Researcher: The target is RsmD, the 16S rRNA (guanine(966)-N(2))-methyltransferase, from an unclassified Acetobacteraceae.
Target sequence: MSLRISGGSFKNLHLNTPPGRETRPTSERARSAIFDMLRFASWGGETLFTGTVLDGFAGTGALGLEALSRGCASAYFFEKNAKALKALTMNIERCKMAEKVRLFASDILRPPIFKKSWGMPLPNLIFLDPPYGKNLIPKSLAALKKAGWLEHPDLLIVGETGEDEIFKNVLSADNLLEERRFGAAMVRFWHPNKS
Starting binder, a nanobody: QVQLVESGGGLVQPGRSLRLSCAASGYISYHNISAWYRQAPGKQRELVASIFDGDITLYADSVKGRFTISRDNGKNTVYLQMNSLKPEDTAVYYCNVDLKRYWGQGTQVTVSS

Folding the sequences together gives this model.
């Protein structure tokens, strides 16, 4: 199956996928729709694509690389699976984006403490697209918060779960902007730091 | 600034071993990916091996089973143990840190009878 960047400066660049199909890539169409919402919904806008994205369950890097293609200045990637890391590093190289990227080959549940000394800002956009059915979004948010990753005042988080997976929002309901079904997936958008 | 210095290259006979070292001066972030690349005459630079935080390693198919990448975090040094060297391994070997952000000057490895 061919996986491609759907828009921006790297549109139509093919991404490597790991052998064995263990990763669950967001479809090109669903990814394009998510990014259209980020740009054009009443709660979105162009400024989302001027900062730094975090792709918390990177896989092939499709979400983070799409964000870079659409204008984000830099990206953090978390991925712990060796086959996925091979694909991710090849994809970062193919996009010629290595200088804009920091990759953590580690579990997002044990992230490093955020350090300004890395020379890349706090993310203002975070994607959490974990394996379905393992309650990983709430756990990831707790770990990221403890490590200082959720501090950007305009932070927007995009979380993806399976279609019927009960998602306990560990954030206030007032921080939820929208829920949207894309095929078998439910995607939710939050501003965690707005009052 | 980070500067990377490779050492350990040289001329060896086929079947022998070399160990390359890459020492960093200056500050290196502890979340880095370290890698060895090589470039043979007339060829493009190619990935040989990568080591990620958490000791995950990747190898090019041509070196898998013969080469081992490792890291000593206390010494800020990355190693490439190269066993069972073949003439096809002849190249300039480059250390790379933080994907393509920092590069060494390279060290020559020549495998010839």
């Amino acid at each position: 199956m061919s996986l491609r960047i759907s828009g921006g400066s790297f549109k139509n660049l093919h991404l490597n996928t790991p052998p064995g199909r263990e990763t669950r890539p967001t479809s090109e169409r669903a990814r394009s729709a998510i990014f259209d919402m980020l740009r054009f919904a009443s709660w979105g806008g162009e400024t989302l694509f001027t900062g730094t994205v975090l792709d918390g369950f990177a896989g092939t890097g499709a979400l983070g690389l799409e964000a870079l293609s659409r204008g984000c200045a830099s990206a953090y990637f978390f991925e712990k699976n060796a086959k996925a890391l091979k694909a991710l590093t090849m994809n970062i190289e193919r996009c010629k984006m290595a200088e804009k990227v920091r990759l953590f080959a580690s579990d997002i549940l044990r992230p490093p403490i955020f350090k300004k000394s890395w020379g890349m800002p706090l993310p203002n956009l975070i994607f959490l697209d974990p394996p379905y059915g393992k309650n990983l979004i709430p756990k990831s948010l707790a770990a990221l918060k403890k490590a200082g990753w959720l501090e950007h005042p305009d932070l927007l988080i995009v979380g993806e779960t399976g279609e019927d997976e009960i998602f306990k929002n560990v954030l206030s309901a007032d921080n939820l902007l929208e829920e949207r079904r894309f095929g078998a997936a439910m995607v939710r958008f939050w501003h965690p730091n707005k009052s | 600034q980070v500067q990377l210095v490779e050492s350990g290259g040289g001329l060896v006979q086929p079947g022998r071993s070399l160990r390359l070292s890459c020492a960093a001066s200056g500050y290196i972030s502890y979340h880095n990916i370290s890698a060895w690349y090589r470039q043979a005459p007339g060829k493009q630079r190619e990935l040989v091996a990568s080591i990620f935080d958490g000791d995950i390693t990747l190898y090019a198919d041509s070196v898998k089973g013969r080469f081992t990448i490792s890291r000593d975090n206390g010494k800020n040094t990355v190693y490439l143990q190269m066993n069972s060297l073949k003439p096809e391994d002849t190249a300039v070997y480059y250390c790379n840190v933080d994907l393509k952000r920092y590069w060494g000057q390279g060290t020559q490895v020549t495998v010839s009878s």

Modeller: Every structure and every binding effect discussed here is computed, judged by a model's view of the interface, and none of it is measured.

Researcher: The first variant is L58N. L58 sits in the binder's CDR2 and packs against the target's K86. Does the variant bind better or worse than the best design so far, the starting one?

Modeller: Worse; binding is predicted to drop, so the starting design stands. The model finds no reliable placement for N58. Probably the polar asparagine gives up greasy contact with the carbon chain of K86.

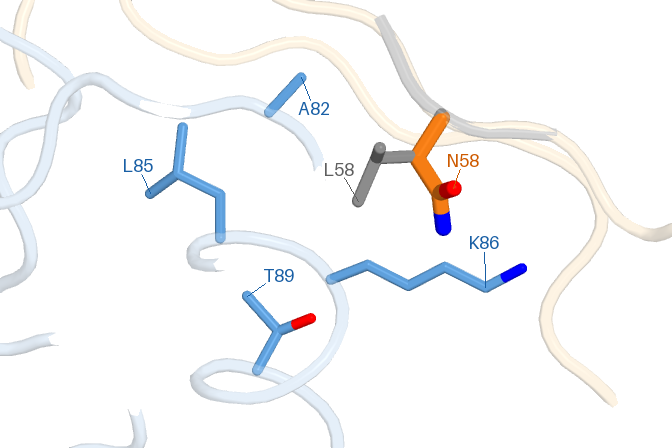
L58N on the binder, near target residues A82, L85, K86 and T89, with the old side chain gray, the new one orange and the target's residues blue. Here and below, any dashes link polar atoms that lie close in one sampled model; the discussion ignores those that don't recur across predictions.

Researcher: Next is I56V/L99A/K100H. In CDR2, I56 packs on the target's A82 and L85. In CDR3, L99 covers I92, A98 and V101, while K100 lies against E93 and A98. In which direction does the variant push binding?

Modeller: Downward, by the model's estimate, and the starting design is kept. None of the three new side chains is placed with confidence. All three changes trim bulk or charge, which may thin the contact, but the variant can't say which one matters most.

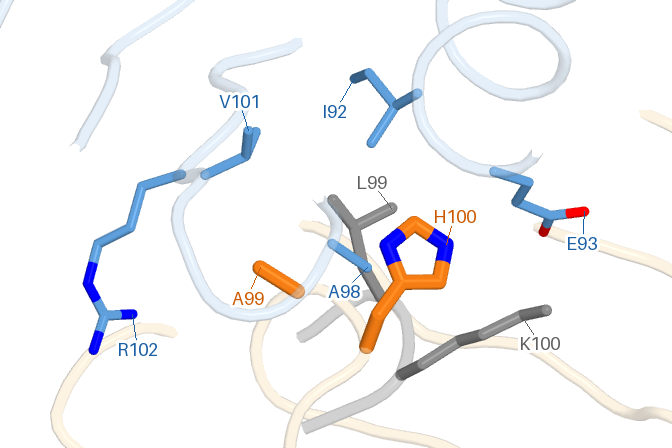
L99A and K100H on the binder, near target residues I92, E93, A98, V101 and R102.

Researcher: L99P/K100R changes the same two CDR3 residues: L99 on the target's I92, A98 and V101, and K100 on E93 and A98. Beneficial, detrimental or neutral?

Modeller: Detrimental, as predicted, so the start remains the reference. Neither new residue settles into a trustworthy position. Arginine keeps the positive charge, so lost charge is not the explanation; losing leucine's greasy side chain may be, though the pair isn't separated.

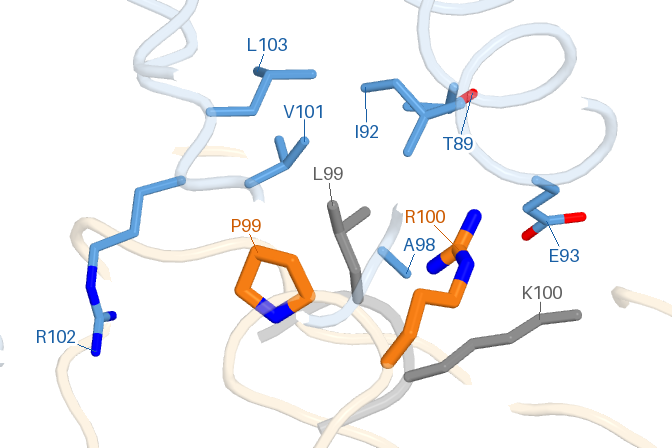
L99P and K100R on the binder, near target residues T89, I92, E93, A98, V101, R102 and L103.

Researcher: Now S29D/N32I/G54N. S29, in CDR1, only grazes the target's R102. N32, also in CDR1, and G54, in CDR2, have no lasting contact. Is this a weaker binder?

Modeller: Not weaker; stronger, by prediction, and it becomes the best design so far. D29 now sits near the target's K115 and S117, and N54's side chain hydrogen-bonds to the backbone of A105 and packs on that residue. I32 still touches nothing steadily. An acid near a lysine and a new polar side chain in reach of backbone both make sense, but the three changes share the credit.

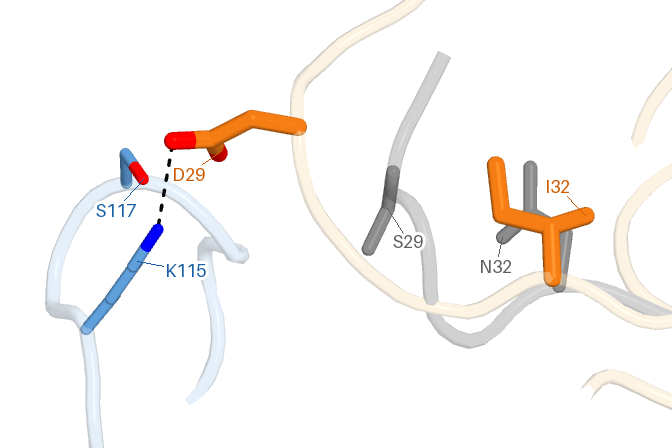
S29D and N32I on the binder, near target residues K115 and S117.

Researcher: From that design, take D29E/I56R. D29 lies lightly by the target's K115 and S117, and I56 packs on A82. Does the variant tighten or loosen the modelled complex?

Modeller: It loosens the complex, so the design with D29 and I56 stays. Neither replacement has a dependable pose. E29 keeps the negative charge, so the likelier problem is a long, charged arginine where a greasy side chain met alanine, though the two weren't tested apart.

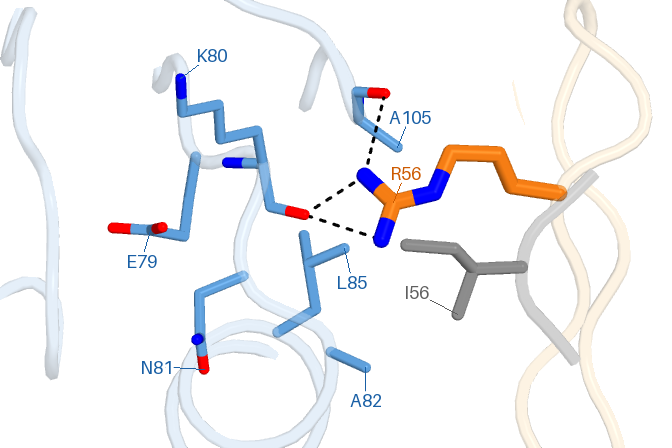
I56R on the binder, near target residues E79, K80, N81, A82, L85 and A105.

Researcher: Y30F/D98S/R101N touches more of the interface. Y30, in CDR1, hydrogen-bonds to the target's R102 and packs on R102 and W118. In CDR3, D98 forms a salt bridge with R102, and R101 hydrogen-bonds to the backbone of E99 and V101, despite sitting near the like-charged R102. Does the variant disrupt the association?

Modeller: Yes, association is predicted to be badly disrupted, and the variant is dropped. The model can't place any of the new side chains securely. Serine has no charge to pair with R102, and asparagine is much shorter than arginine; either could contribute, but the blame can't be divided.

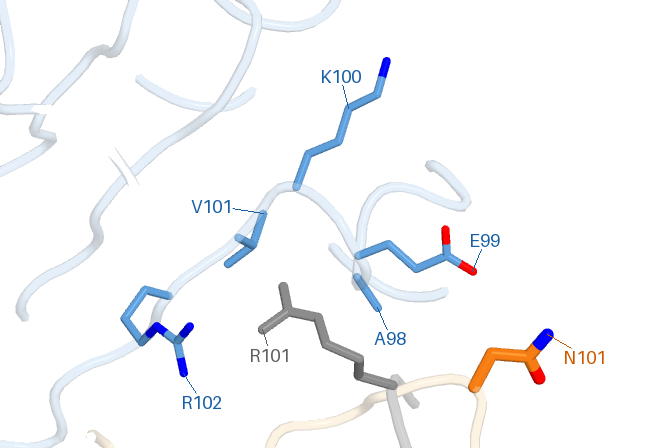
R101N on the binder, near target residues A98, E99, K100, V101 and R102.

Researcher: L58I is a single change at the CDR2 residue that packs on the target's K86. Better or worse than the best design so far?

Modeller: Neither; predicted binding is about the same, and L58 is retained. I58 still packs on K86. Isoleucine is as greasy as leucine and similar in size, which probably explains the tie.

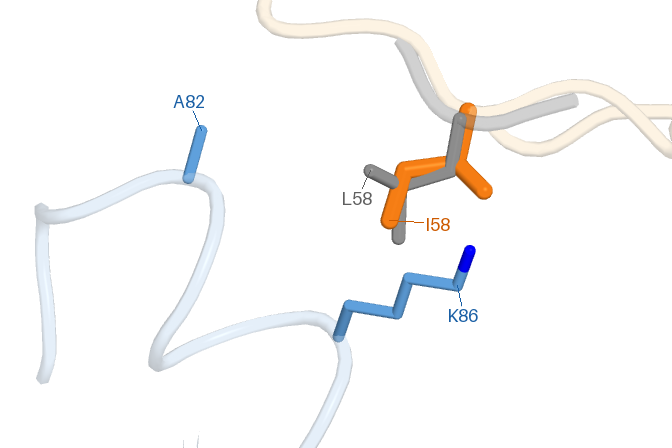
L58I on the binder, near target residues A82 and K86.

Researcher: L58S/D98E returns to L58, on the target's K86, and adds D98, which is salt-bridged to R102. Which way does binding go?

Modeller: Downward, the model expects, so the best design so far is unchanged. Neither new residue is confidently positioned. Glutamate preserves the charge, while serine is small and polar, so the lost greasy contact at 58 is a reasonable suspect, not a proven one.

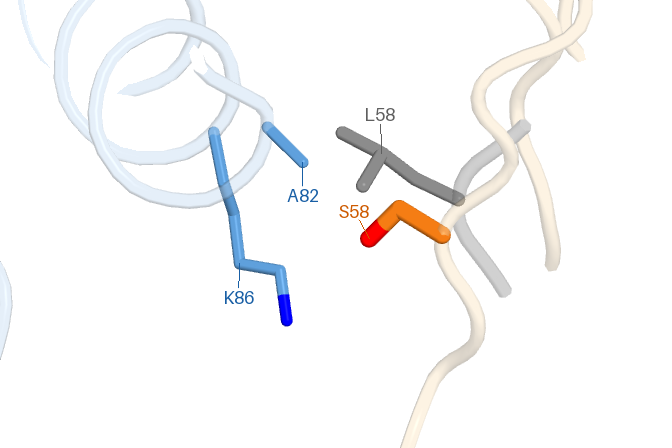
L58S on the binder, near target residues A82 and K86.

Researcher: How would you label D29W/R101I: beneficial, detrimental or neutral? D29 sits lightly by the target's K115 and S117; R101 hydrogen-bonds to the backbone of E99 and V101.

Modeller: Detrimental, and strongly so in the prediction; D29 and R101 are kept. The poses of W29 and I101 are both uncertain. Isoleucine can't make arginine's side-chain hydrogen bonds, and tryptophan lacks aspartate's charge, so both changes may hurt.

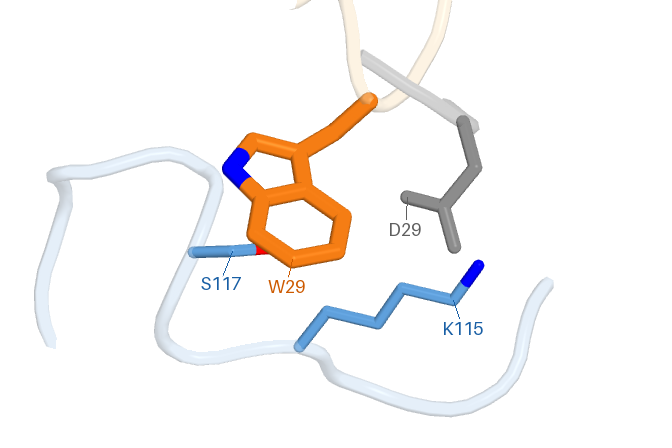
D29W on the binder, near target residues K115 and S117.

Researcher: Y30R/I56L replaces Y30, which hydrogen-bonds to the target's R102 and packs on R102 and W118, and I56, which packs on A82. Does that make a weaker binder?

Modeller: Not weaker, just equivalent by prediction, and the earlier design is retained. L56 still packs on A82, as expected of another greasy side chain. R30 loses all steady contact with the target, and the contacts don't explain why that carries no visible cost.

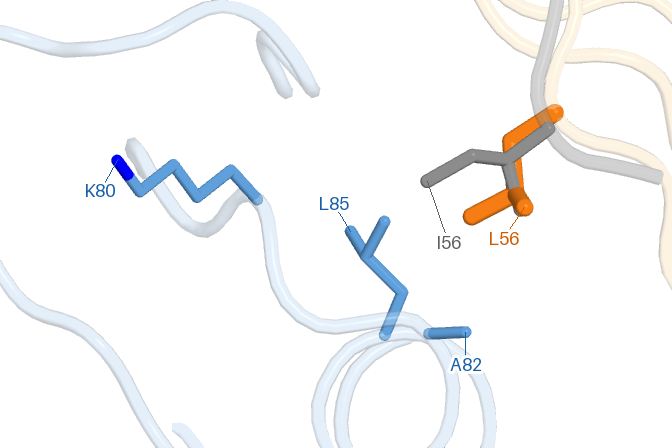
I56L on the binder, near target residues K80, A82 and L85.

Researcher: D29Y/N54F/I56V changes D29, near the target's K115 and S117; N54, bonded to the backbone of A105 and packed on it; and I56, on A82. Is the modelled complex tighter or looser?

Modeller: Much looser, so all three original residues stay. No new side chain gets a pose worth trusting. Phenylalanine can't replace asparagine's side-chain hydrogen bond, and tyrosine has no negative charge to offer K115, but the effects can't be separated.

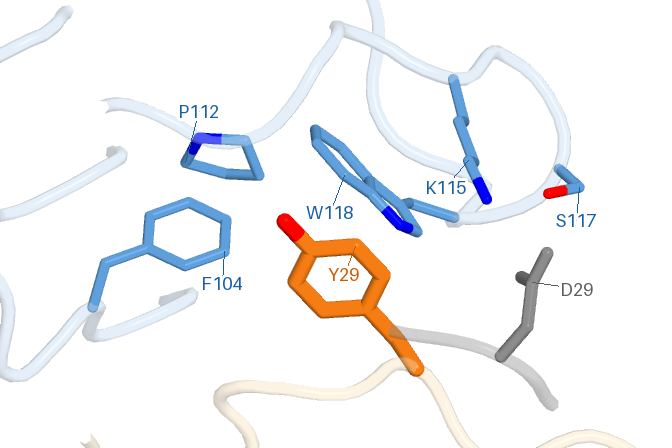
D29Y on the binder, near target residues F104, P112, K115, S117 and W118.

Researcher: In F52L/L99N, the CDR2 residue F52 packs on the target's L85, T89, L103 and A105, and the CDR3 residue L99 packs on V101. Does the variant disrupt association?

Modeller: Yes, severely, according to the model, and the variant is set aside. L52 and N99 both lack a convincing pose. Leucine is smaller than phenylalanine and not aromatic, and asparagine is polar beside a valine, so greasy contact probably shrinks at one site or both.

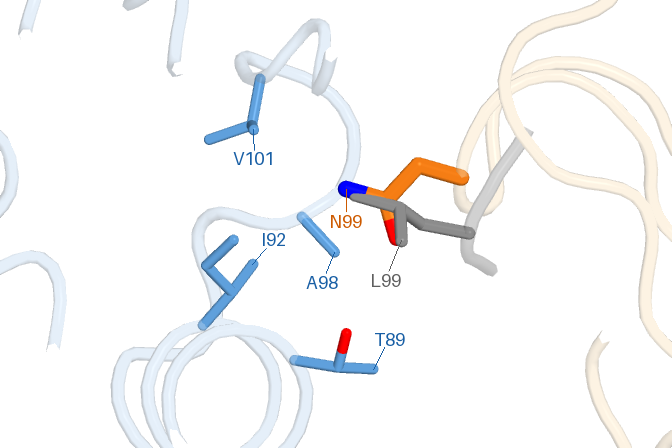
L99N on the binder, near target residues T89, I92, A98 and V101.

Researcher: L58I/L99P pairs L58, on the target's K86, with L99, on V101. Better or worse?

Modeller: Better; binding is predicted to improve, and this is the new best design so far. I58 packs on K86 and T89. P99 has no steady contact, but the pose shifts: the binder's Y37 and L47 now pack on the target's E93, while K100 leaves it. L58I alone made no difference on this background, so the gain seems to need L99P, perhaps through the shifted pose.

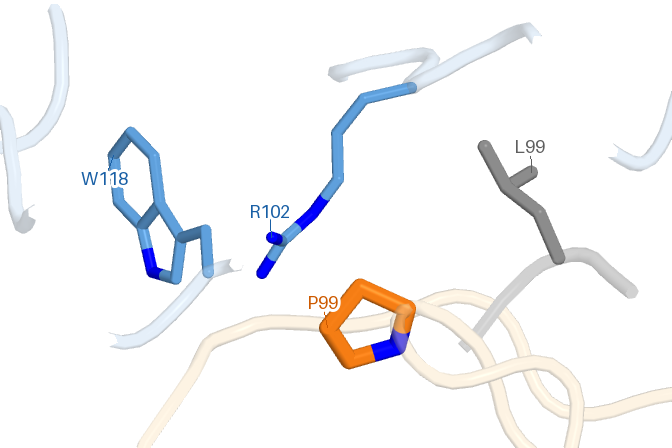
L99P on the binder, near target residues R102 and W118.

Researcher: I33R puts a charge in CDR1, where I33 packs on the target's L103. In which direction does it push binding?

Modeller: Upward, and by a large predicted margin, so R33 is carried forward. R33 comes only lightly against the target's E93, where opposite charges should suit each other. Elsewhere, I32 now packs on F104, D98 packs on R102, and P99's backbone hydrogen-bonds to R102. Those gains may matter as much as R33's own contact.

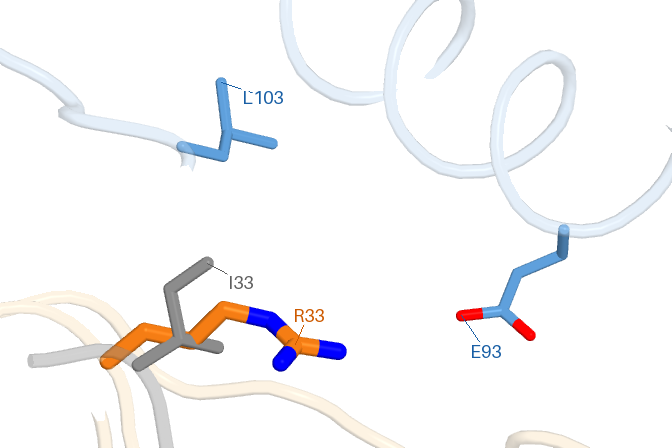
I33R on the binder, near target residues E93 and L103.

Researcher: And D55G/K100R? D55, in CDR2, has no steady contact, and K100 packs on the target's S117. Beneficial, detrimental or neutral?

Modeller: Detrimental, by prediction, so the R33 design holds. R100 packs on the target's E99 and M120 and hydrogen-bonds to the backbone of G119, and D98 regains its salt bridge with R102. But P99 loses its backbone hydrogen bond to R102 and its packing on W118. The new contacts alone would not suggest a loss; the missing P99 contacts may account for it.

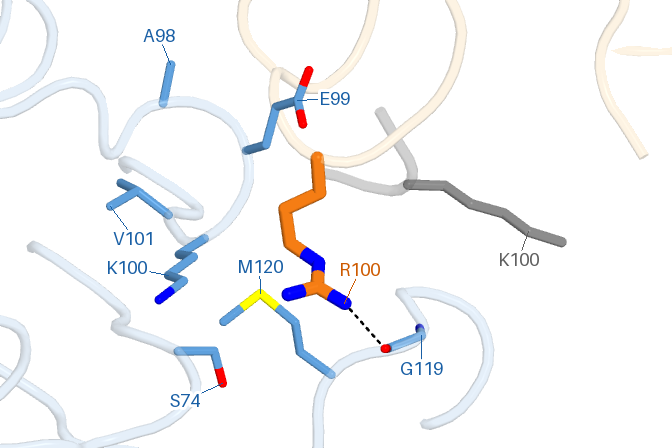
K100R on the binder, near target residues S74, A98, E99, K100, V101, G119 and M120.

Researcher: Which design finishes as the overall best?

Modeller: The one carrying S29D/N32I/I33R/G54N/L58I/L99P, predicted to bind far better than the start.
Final binder: QVQLVESGGGLVQPGRSLRLSCAASGYIDYHIRSAWYRQAPGKQRELVASIFDNDITIYADSVKGRFTISRDNGKNTVYLQMNSLKPEDTAVYYCNVDPKRYWGQGTQVTVSS

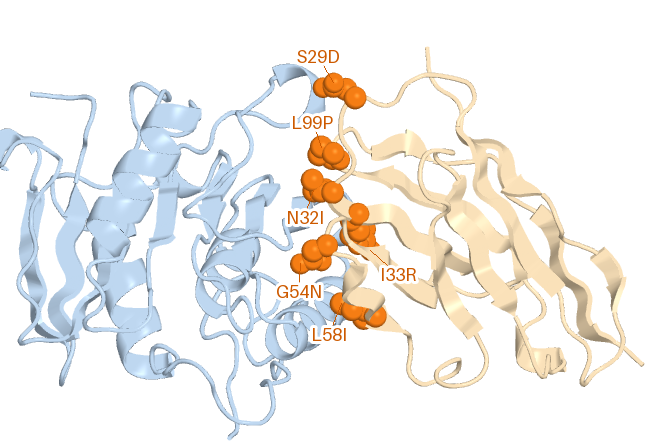
The whole final complex, with the target pale blue, the binder pale orange, and the side chains that differ from the start shown as orange spheres.

Researcher: So what does this target want from a binder?

Modeller: The predictions favor a greasy CDR2 against the target's A82, L85, K86, T89 and A105. Position 58 wants leucine or isoleucine, not asparagine and probably not serine. Position 56 accepts isoleucine or leucine; valine and arginine appear only in losing combinations. Keep F52 aromatic, and N54 for the backbone of A105, though neither was tested alone.

Charge matters around that patch. R33, facing the target's E93, has the clearest support, as a single change with a large gain. An aspartate at 29 suits K115, and D98 suits R102; their replacements lost, always in company. R101 reaches the target's backbone and pairs with E99, and both variants lacking it fell sharply. Keep K100 too, since histidine and arginine there came only with losses.

Position 99 depends on context: proline lost beside K100R in the starting design, yet won beside L58I later. Avoid polar residues in the greasy patch, and avoid trading away the charged or hydrogen-bonding side chains at 29, 54, 98 and 101.